# Minibinder mutations against a YfbU family protein

The target is a YfbU family protein from an unclassified Desulfotomaculum.

Target sequence: MGLSSLERVMLINQYKILEKLYPDEASHYQRLIKVLERGYELHYDRIYEDLWEEMSAAECKEVLEIIDLYRVLAATLDKYGDNPIVKKEDVRFPGFDSGSEAKQLFFTQYFLHDLVRFKALHSPDGQYDSREPMLPVYRKMLQVWYRFPNRFSLTLEQVLLVLKVDDGPANDPYGGNIIPCT

Starting binder sequence: MKDLRKMTLEELEEYYQEYRDVYDEYFNSGAYKQSSLAEPKRMQRDFYQLLFDYLLVVSDKEDQ

Co-folded model of the target and the binder:
């Protein structure tokens, strides 16, 4: 990956500033300056060393839809109160697996805590680490939810259908078809 | 663009659901295959931005 001469000059100047601001890290910035001044292309990837792969807009959108789902699930339980069908803990947002879903986990922390959104969904510890992969479950939940014509005014039975997607096809009374609104 | 902040929560949810239903039909029906190459990407960008803006306004109303 090449850099233009202007880009190299701009990065060199920025690293010279950082070197002065963070003297405990000065040798790191001095090495990057040398790489850029001398044009050692083999080591240009060190400029990007701490960057994660981008989280695509589609990946961000998926997390936002999952958060919207859990907002609706929580609001439904608040509306019905104590009931024998769905417990409040069953609609608590579990988060994402820190080992395999790190981008989704950190985007969740960013959206809920850095942007200070949906306080009712906030985990007490702020971690949102489900400790197991959740994306396959959430995708099935979203598929069920989007089939409801009354998506923002669910019944408790509809909440159960969304929550029970893990049970597989044998426990899906509609075989994956659109679920009628009552 | 509509001013989402002037809507009630119910109006917001209905607006978003209608927008999303149109968006989903555009792609599920295959209509995007008969449009310009740029139009499907513009539709996706606009929907993703609307989803984000919608949730910010919903959050503003619910967090009060």
């Amino acid at each position: 990956m090449g850099l233009s001469s202007l880009e190299r000059v701009m990065l060199i100047n920025q690293y010279k500033i950082l070197e002065k601001l963070y003297p405990d890290e000065a040798s790191h910035y001095q090495r990057l300056i040398k790489v850029l001044e001398r044009g050692y292309e083999l080591h240009y990837d060190r400029i990007y060393e701490d960057l994660w792969e981008e989280m695509s807009a589609a990946e961000c959108k998926e997390v936002l839809e999952i958060i919207d789902l859990y907002r609706v699930l929580a609001a439904t339980l608040d509306k019905y109160g104590d009931n024998p069908i769905v417990k409040k803990e069953d609609v608590r947002f579990p988060g994402f697996d820190s080992g395999s879903e790190a981008k989704q986990l950190f985007f969740t922390q960013y959206f809920l805590h850095d942007l200070v959104r949906f306080k009712a969904l906030h985990s007490p510890d702020g971690q949102y680490d489900s400790r197991e992969p959740m994306l396959p479950v959430y995708r099935k939940m979203l598929q069920v939810w989007y089939r409801f014509p009354n998506r923002f005014s669910l019944t408790l039975e509809q909440v159960l259908l969304v929550l029970k997607v893990d049970d597989g096809p044998a426990n899906d009374p509609y075989g994956g078809n659109i679920i009628p609104c009552t | 663009m509509k001013d989402l902040r002037k809507m009630t929560l119910e109006e917001l949810e209905e607006y978003y659901q209608e927008y999303r239903d149109v968006y989903d039909e555009y792609f599920n029906s295959g209509a995007y295959k008969q449009s310009s190459l740029a139009e499907p990407k513009r539709m996706q960008r606009d929907f993703y931005q609307l989803l984000f803006d919608y949730l910010l306004v919903v959050s503003d109303k619910e967090d009060q």

All structures and binding changes here are computed predictions, not measurements.

## 1. Val58 to Ala

Binder Val58, in the second helix, rests against target Arg71 and Phe118. Shortening it to Ala probably gives tighter predicted binding than the starting design, and the mutant becomes the running best. Ala58 touches only Phe118, and binder Glu62 stops packing against Arg71. Lost contacts do not explain a gain, though the helix may benefit from alanine's stronger helical preference.

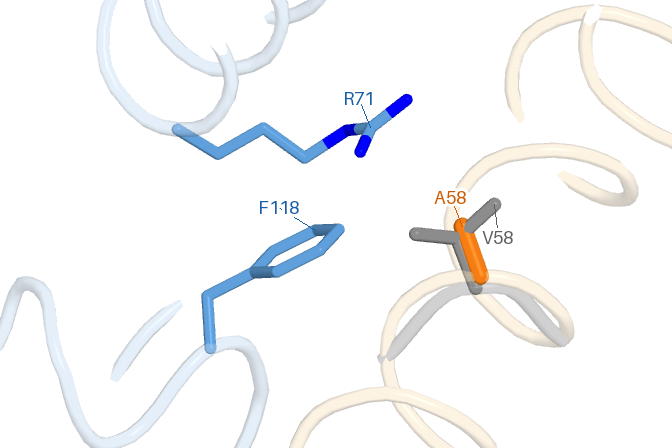
Val58 to Ala beside target Arg71 and Phe118, with the old side chain gray, the new one orange and target residues blue. Here and below, any dashes link polar atoms that lie close in one sampled model; only those that persist from model to model count as bonds in the text.

## 2. Leu55 to Arg

Binder Leu55, also in the second helix, lies against target Leu64, Asp68, Phe111 and Phe118. With Arg engineered here, the target is predicted to find a far looser partner, and the mutation is dropped. The mutant cannot be placed reliably on the target. Burying a charge in this largely hydrophobic patch is probably too costly, even with Asp68 nearby.

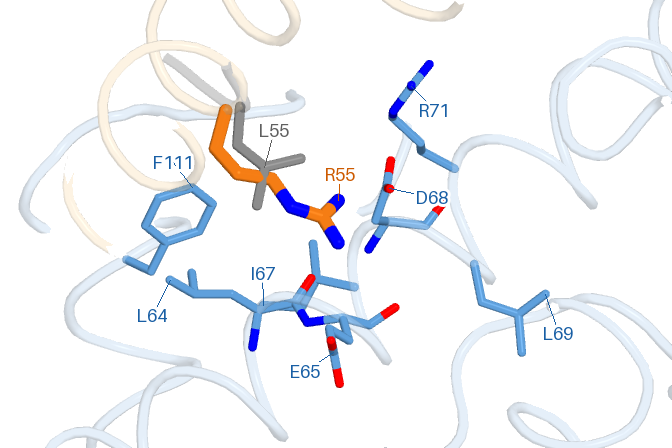
Leu55 to Arg, overlaid on the earlier pose, near target Leu64, Asp68, Arg71 and Phe111.

## 3. Glu13 to Lys, Leu55 to Arg, Leu56 to Gln

In the binder's first helix, Glu13 forms a salt bridge with target Arg71 and touches Phe152. Leu55 occupies the hydrophobic patch, while Leu56 leans on target Arg117 and hydrogen-bonds to it through the backbone. Predicted binding deteriorates sharply versus the running best, and none of the three is kept. No dependable pose emerges. Arg55 does this alone, so the other mutations cannot be judged.

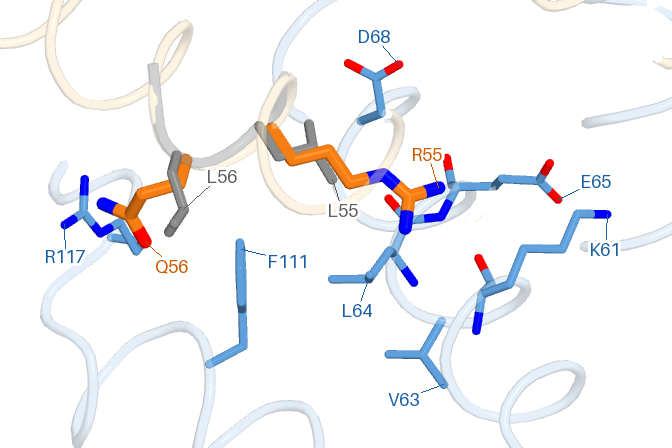
Leu55 to Arg and Leu56 to Gln, overlaid on the earlier pose, near target Leu64, Asp68, Phe111 and Arg117.

## 4. Arg20 to Tyr, Leu51 to Met, Ala58 to Val

Binder Arg20, in the first helix, pairs with target Glu65 and both touches and hydrogen-bonds to Tyr146, but sits near the positive Lys61 and Arg151. In the second helix, Leu51 contacts target Lys61 and Leu64, and Ala58 contacts Phe118. The computed verdict on this trio is unfavorable, so the running best stands.

Tyr20 keeps only the packing against Tyr146, Met51 adds Glu65, Val58 regains Arg71, and binder Leu55 loses Phe111. Undoing the helpful Ala58 probably contributes, but the effects cannot be separated.

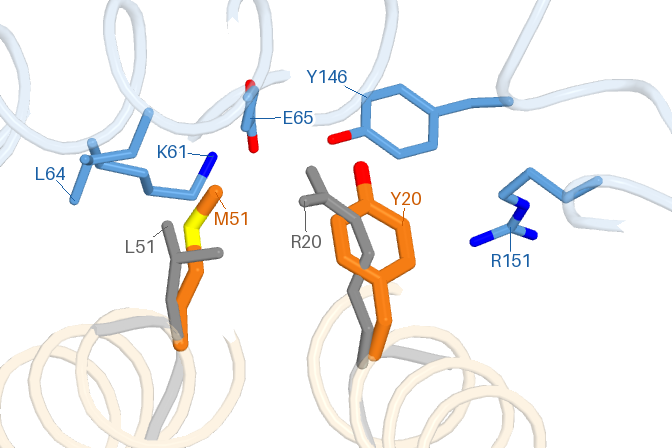
Arg20 to Tyr and Leu51 to Met, with target Lys61, Leu64, Glu65, Tyr146 and Arg151.

## 5. Gln17 to Trp, Leu51 to His, Leu56 to Ile

Binder Gln17, in the first helix, hydrogen-bonds to the backbone of target Pro149 and touches Arg151. Leu51 meets target Lys61 and Leu64, and Leu56 meets Arg117. This combination is flagged as probably much looser than the running best and is discarded. Its position on the target is uncertain. A bulky Trp, a polar His against Leu64 or a β-branched Ile in the helix could each be responsible.

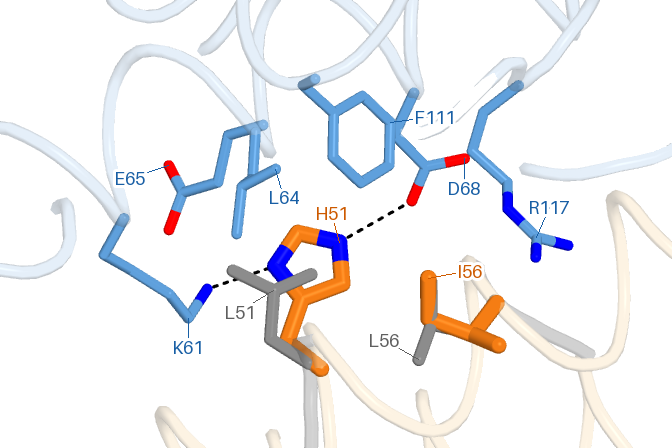
Leu51 to His and Leu56 to Ile, with target Lys61, Leu64, Phe111 and Arg117.

## 6. Arg20 to Leu

This mutant replaces only binder Arg20, the partner of target Glu65 and Tyr146. With Leu there, the target is expected to find a much looser partner, and Arg stays. No convincing complex forms. A wholly nonpolar side chain may suit these charged surroundings poorly. The missing salt bridge is unlikely to be the whole reason, since the Tyr20 mutant lacks it too and still docks.

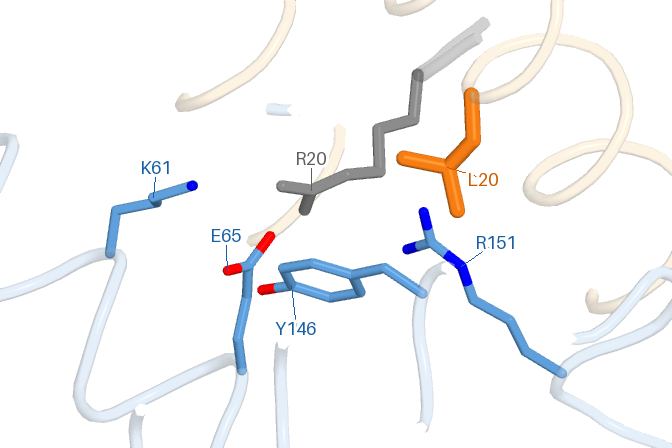
Arg20 to Leu, with target Lys61, Glu65, Tyr146 and Arg151.

## 7. Leu55 to Met

Binder Leu55 contacts target Leu64, Asp68, Phe111 and Phe118. With Met, modelled binding declines versus the running best, so Leu is retained. Met55 keeps those neighbors and reaches target Ile67, while binder Phe52 loses Leu64. The patch seems to select for shape as well as hydrophobicity, and the longer, more flexible Met may disturb adjacent packing.

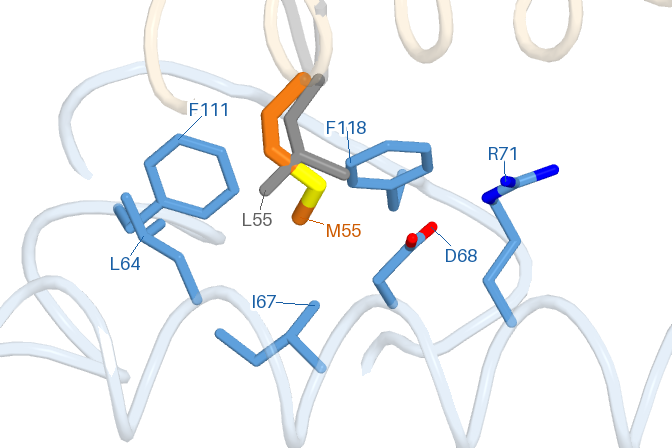
Leu55 to Met, with target Leu64, Ile67, Asp68, Phe111 and Phe118.

## 8. Arg20 to Lys, Pro40 to Ala, Leu51 to Phe

Binder Arg20 engages target Glu65 and Tyr146, Pro40 in the second helix makes no lasting contact, and Leu51 touches target Lys61 and Leu64. The predicted verdict is favorable, and all three mutations enter the running best.

Lys20 still touches Tyr146 but gives up the hydrogen bond and salt bridge, and is no longer close to Lys61. Phe51 extends to Glu65. Nearby, binder Phe52 trades target Phe111 and Leu115 for Lys61, Leu56 picks up Phe111, and Ala58 leaves Phe118. Broader packing, less repulsion or a steadier helix without proline might each help, but none is tested alone.

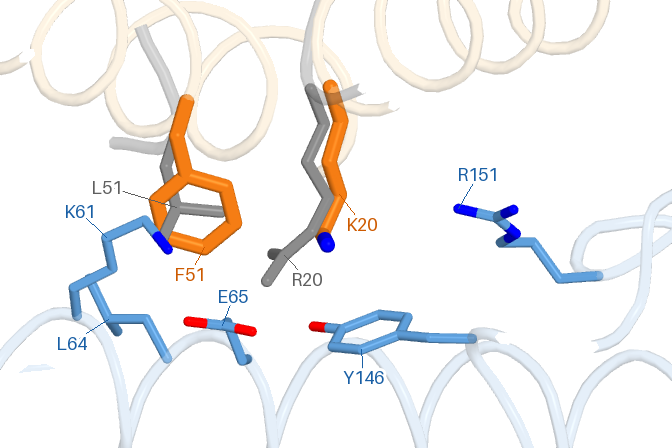
Arg20 to Lys and Leu51 to Phe, with target Lys61, Leu64, Glu65, Tyr146 and Arg151.

## 9. Val22 to Ala

Binder Val22, in the first helix, has no consistent contact with the target. The Ala mutant is probably indistinguishable from the running best in predicted binding and is not adopted. Ala22 also stays clear of the target, which likely explains the indifference.

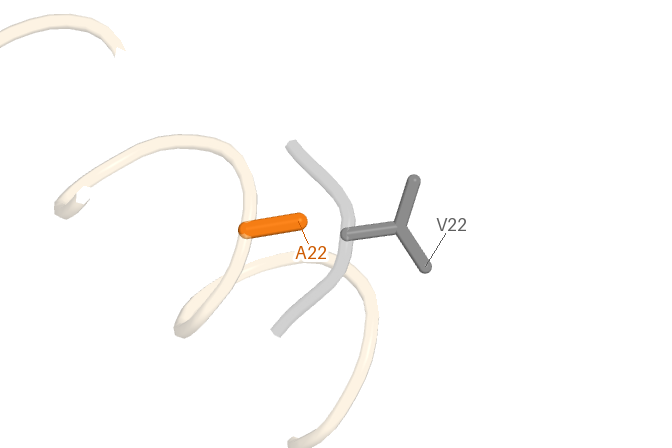
Val22 to Ala, with no target residue near enough to draw.

## 10. Glu13 to Arg

Binder Glu13 pairs with target Arg71 and rests on Phe152. If Arg is put in its place, the target is predicted to find a far looser partner, so Glu remains. Arg13 still touches Phe152 but brings a positive charge up to Arg71. Turning attraction into repulsion is the likely cause, and a new hydrogen bond from binder Ser59 to target Arg117 does not compensate.

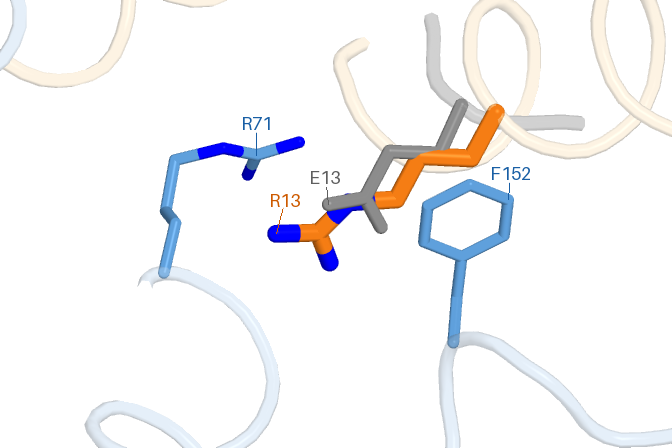
Glu13 to Arg, with target Arg71 and Phe152.

## 11. Phe52 to Gln

Binder Phe52, in the second helix, now lies against target Lys61 and Leu64. With Gln, predicted binding holds steady, and the running best is unchanged. Gln52 makes no persistent contact, and binder Leu56 loses target Phe111. These contacts apparently matter little, perhaps because Phe51 already covers Lys61 and Leu64.

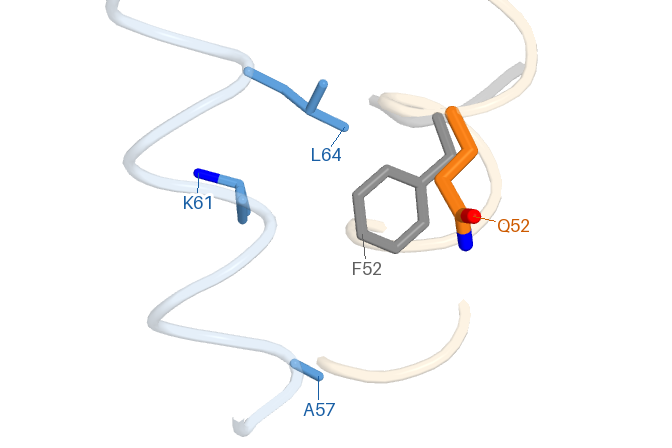
Phe52 to Gln, with target Ala57, Lys61 and Leu64.

## 12. Glu62 to Met

Binder Glu62, near the end of the second helix, packs against target Arg71 and forms a salt bridge with it. The computed verdict on Met is favorable, making this mutant the running best. Met62 loses the bridge, stays against Arg71 and reaches Phe118. Covering that aromatic ring may be worth more than a charge pair, especially as binder Glu13 still partners Arg71.

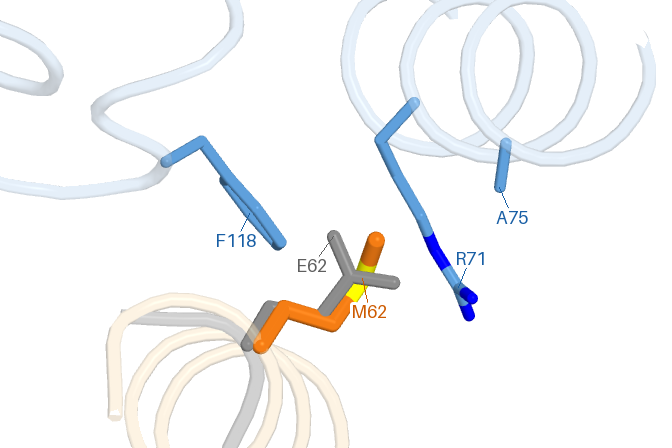
Glu62 to Met, with target Arg71, Ala75 and Phe118.

## 13. Glu13 to Asp

Binder Glu13 bridges to target Arg71 and touches Phe152. The Asp mutant is flagged as probably looser than the running best and is set aside. Asp13 keeps both interactions, so the contacts do not explain the decline. Its shorter reach may strain the salt bridge, and Asp is also less comfortable in a helix.

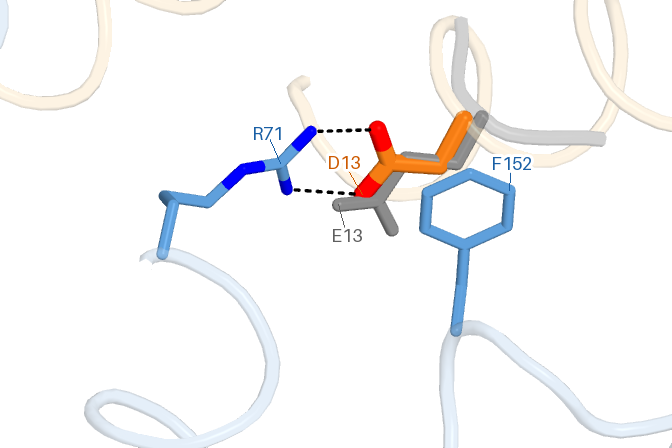
Glu13 to Asp, with target Arg71 and Phe152.

## 14. Lys20 to Arg, Phe51 to Leu, Tyr54 to Phe

Binder Lys20 touches target Tyr146, and Phe51 spans Lys61, Leu64 and Glu65. Tyr54, in the second helix, hydrogen-bonds to target Asp68 and Arg71 and packs against Asp68 and Phe152. With all three replaced, the target is expected to find a much looser partner, and the mutant is rejected.

Arg20 and Leu51 recover their original contacts, while Phe54 keeps only Phe152. Losing the tyrosine hydroxyl plausibly hurts, but so may reversing two mutations from a previously favored set.

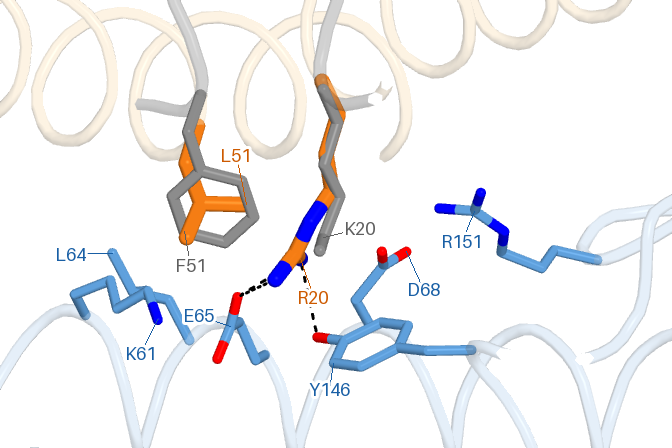
Lys20 to Arg and Phe51 to Leu, with target Lys61, Leu64, Glu65, Tyr146 and Arg151.

## 15. Glu25 to Arg

Binder Glu25, in the first helix, makes no regular contact with the target. With Arg, modelled binding stays level with the running best, and the mutation is not kept. Arg25 finds no partner either, so the charge reversal is probably too remote to matter.

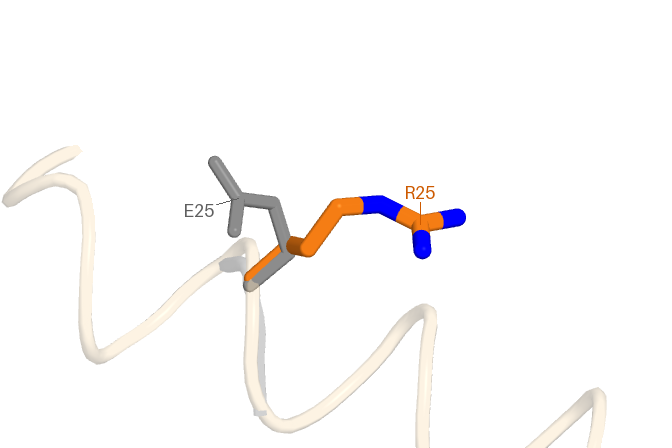
Glu25 to Arg, with the old binder overlaid on the new pose and no target residue near enough to draw.

## What the target favors

The overall best is mutant 12, which carries Lys20, Ala40, Phe51, Ala58 and Met62. It is predicted to bind far better than the starting design, with a confidently modelled interface.

Final binder sequence: MKDLRKMTLEELEEYYQEYKDVYDEYFNSGAYKQSSLAEAKRMQRDFYQLFFDYLLVASDKMDQ

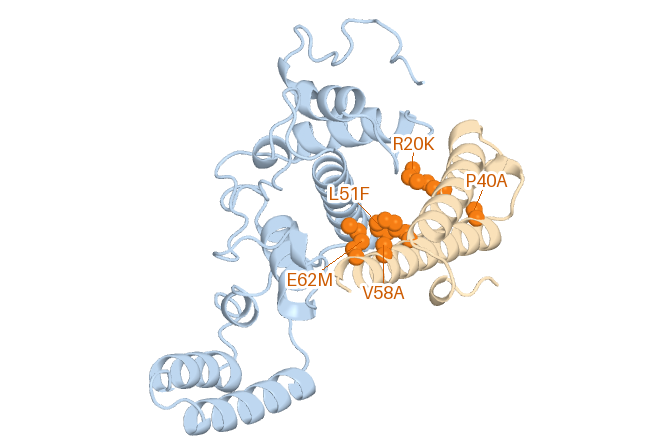
The final complex, with the target pale blue, the binder pale orange and side chains that differ from the start as orange spheres.

The predictions favor Leu at binder position 55, against target Leu64, Phe111 and Phe118, and Glu at 13, facing target Arg71. They also prefer a small Ala at 58 and a hydrophobic Met at 62 to reach Phe118. Lys20, Ala40 and Phe51 are supported only as a group, and Tyr54 is worth keeping for its hydrogen bonds, although it is never changed alone.

Binder Gln17 and Asp21 hold the target loop around Pro149 and Arg151, while Leu56, Ser59, Asp60 and Asp63 engage target Arg117 to Lys119, but their individual importance is untested. Binder positions 22, 25 and 52 tolerate the substitutions tried. The predictions argue most strongly against Arg at 13 or 55 and Leu at 20, and even the conservative Asp13 and Met55 are disfavored.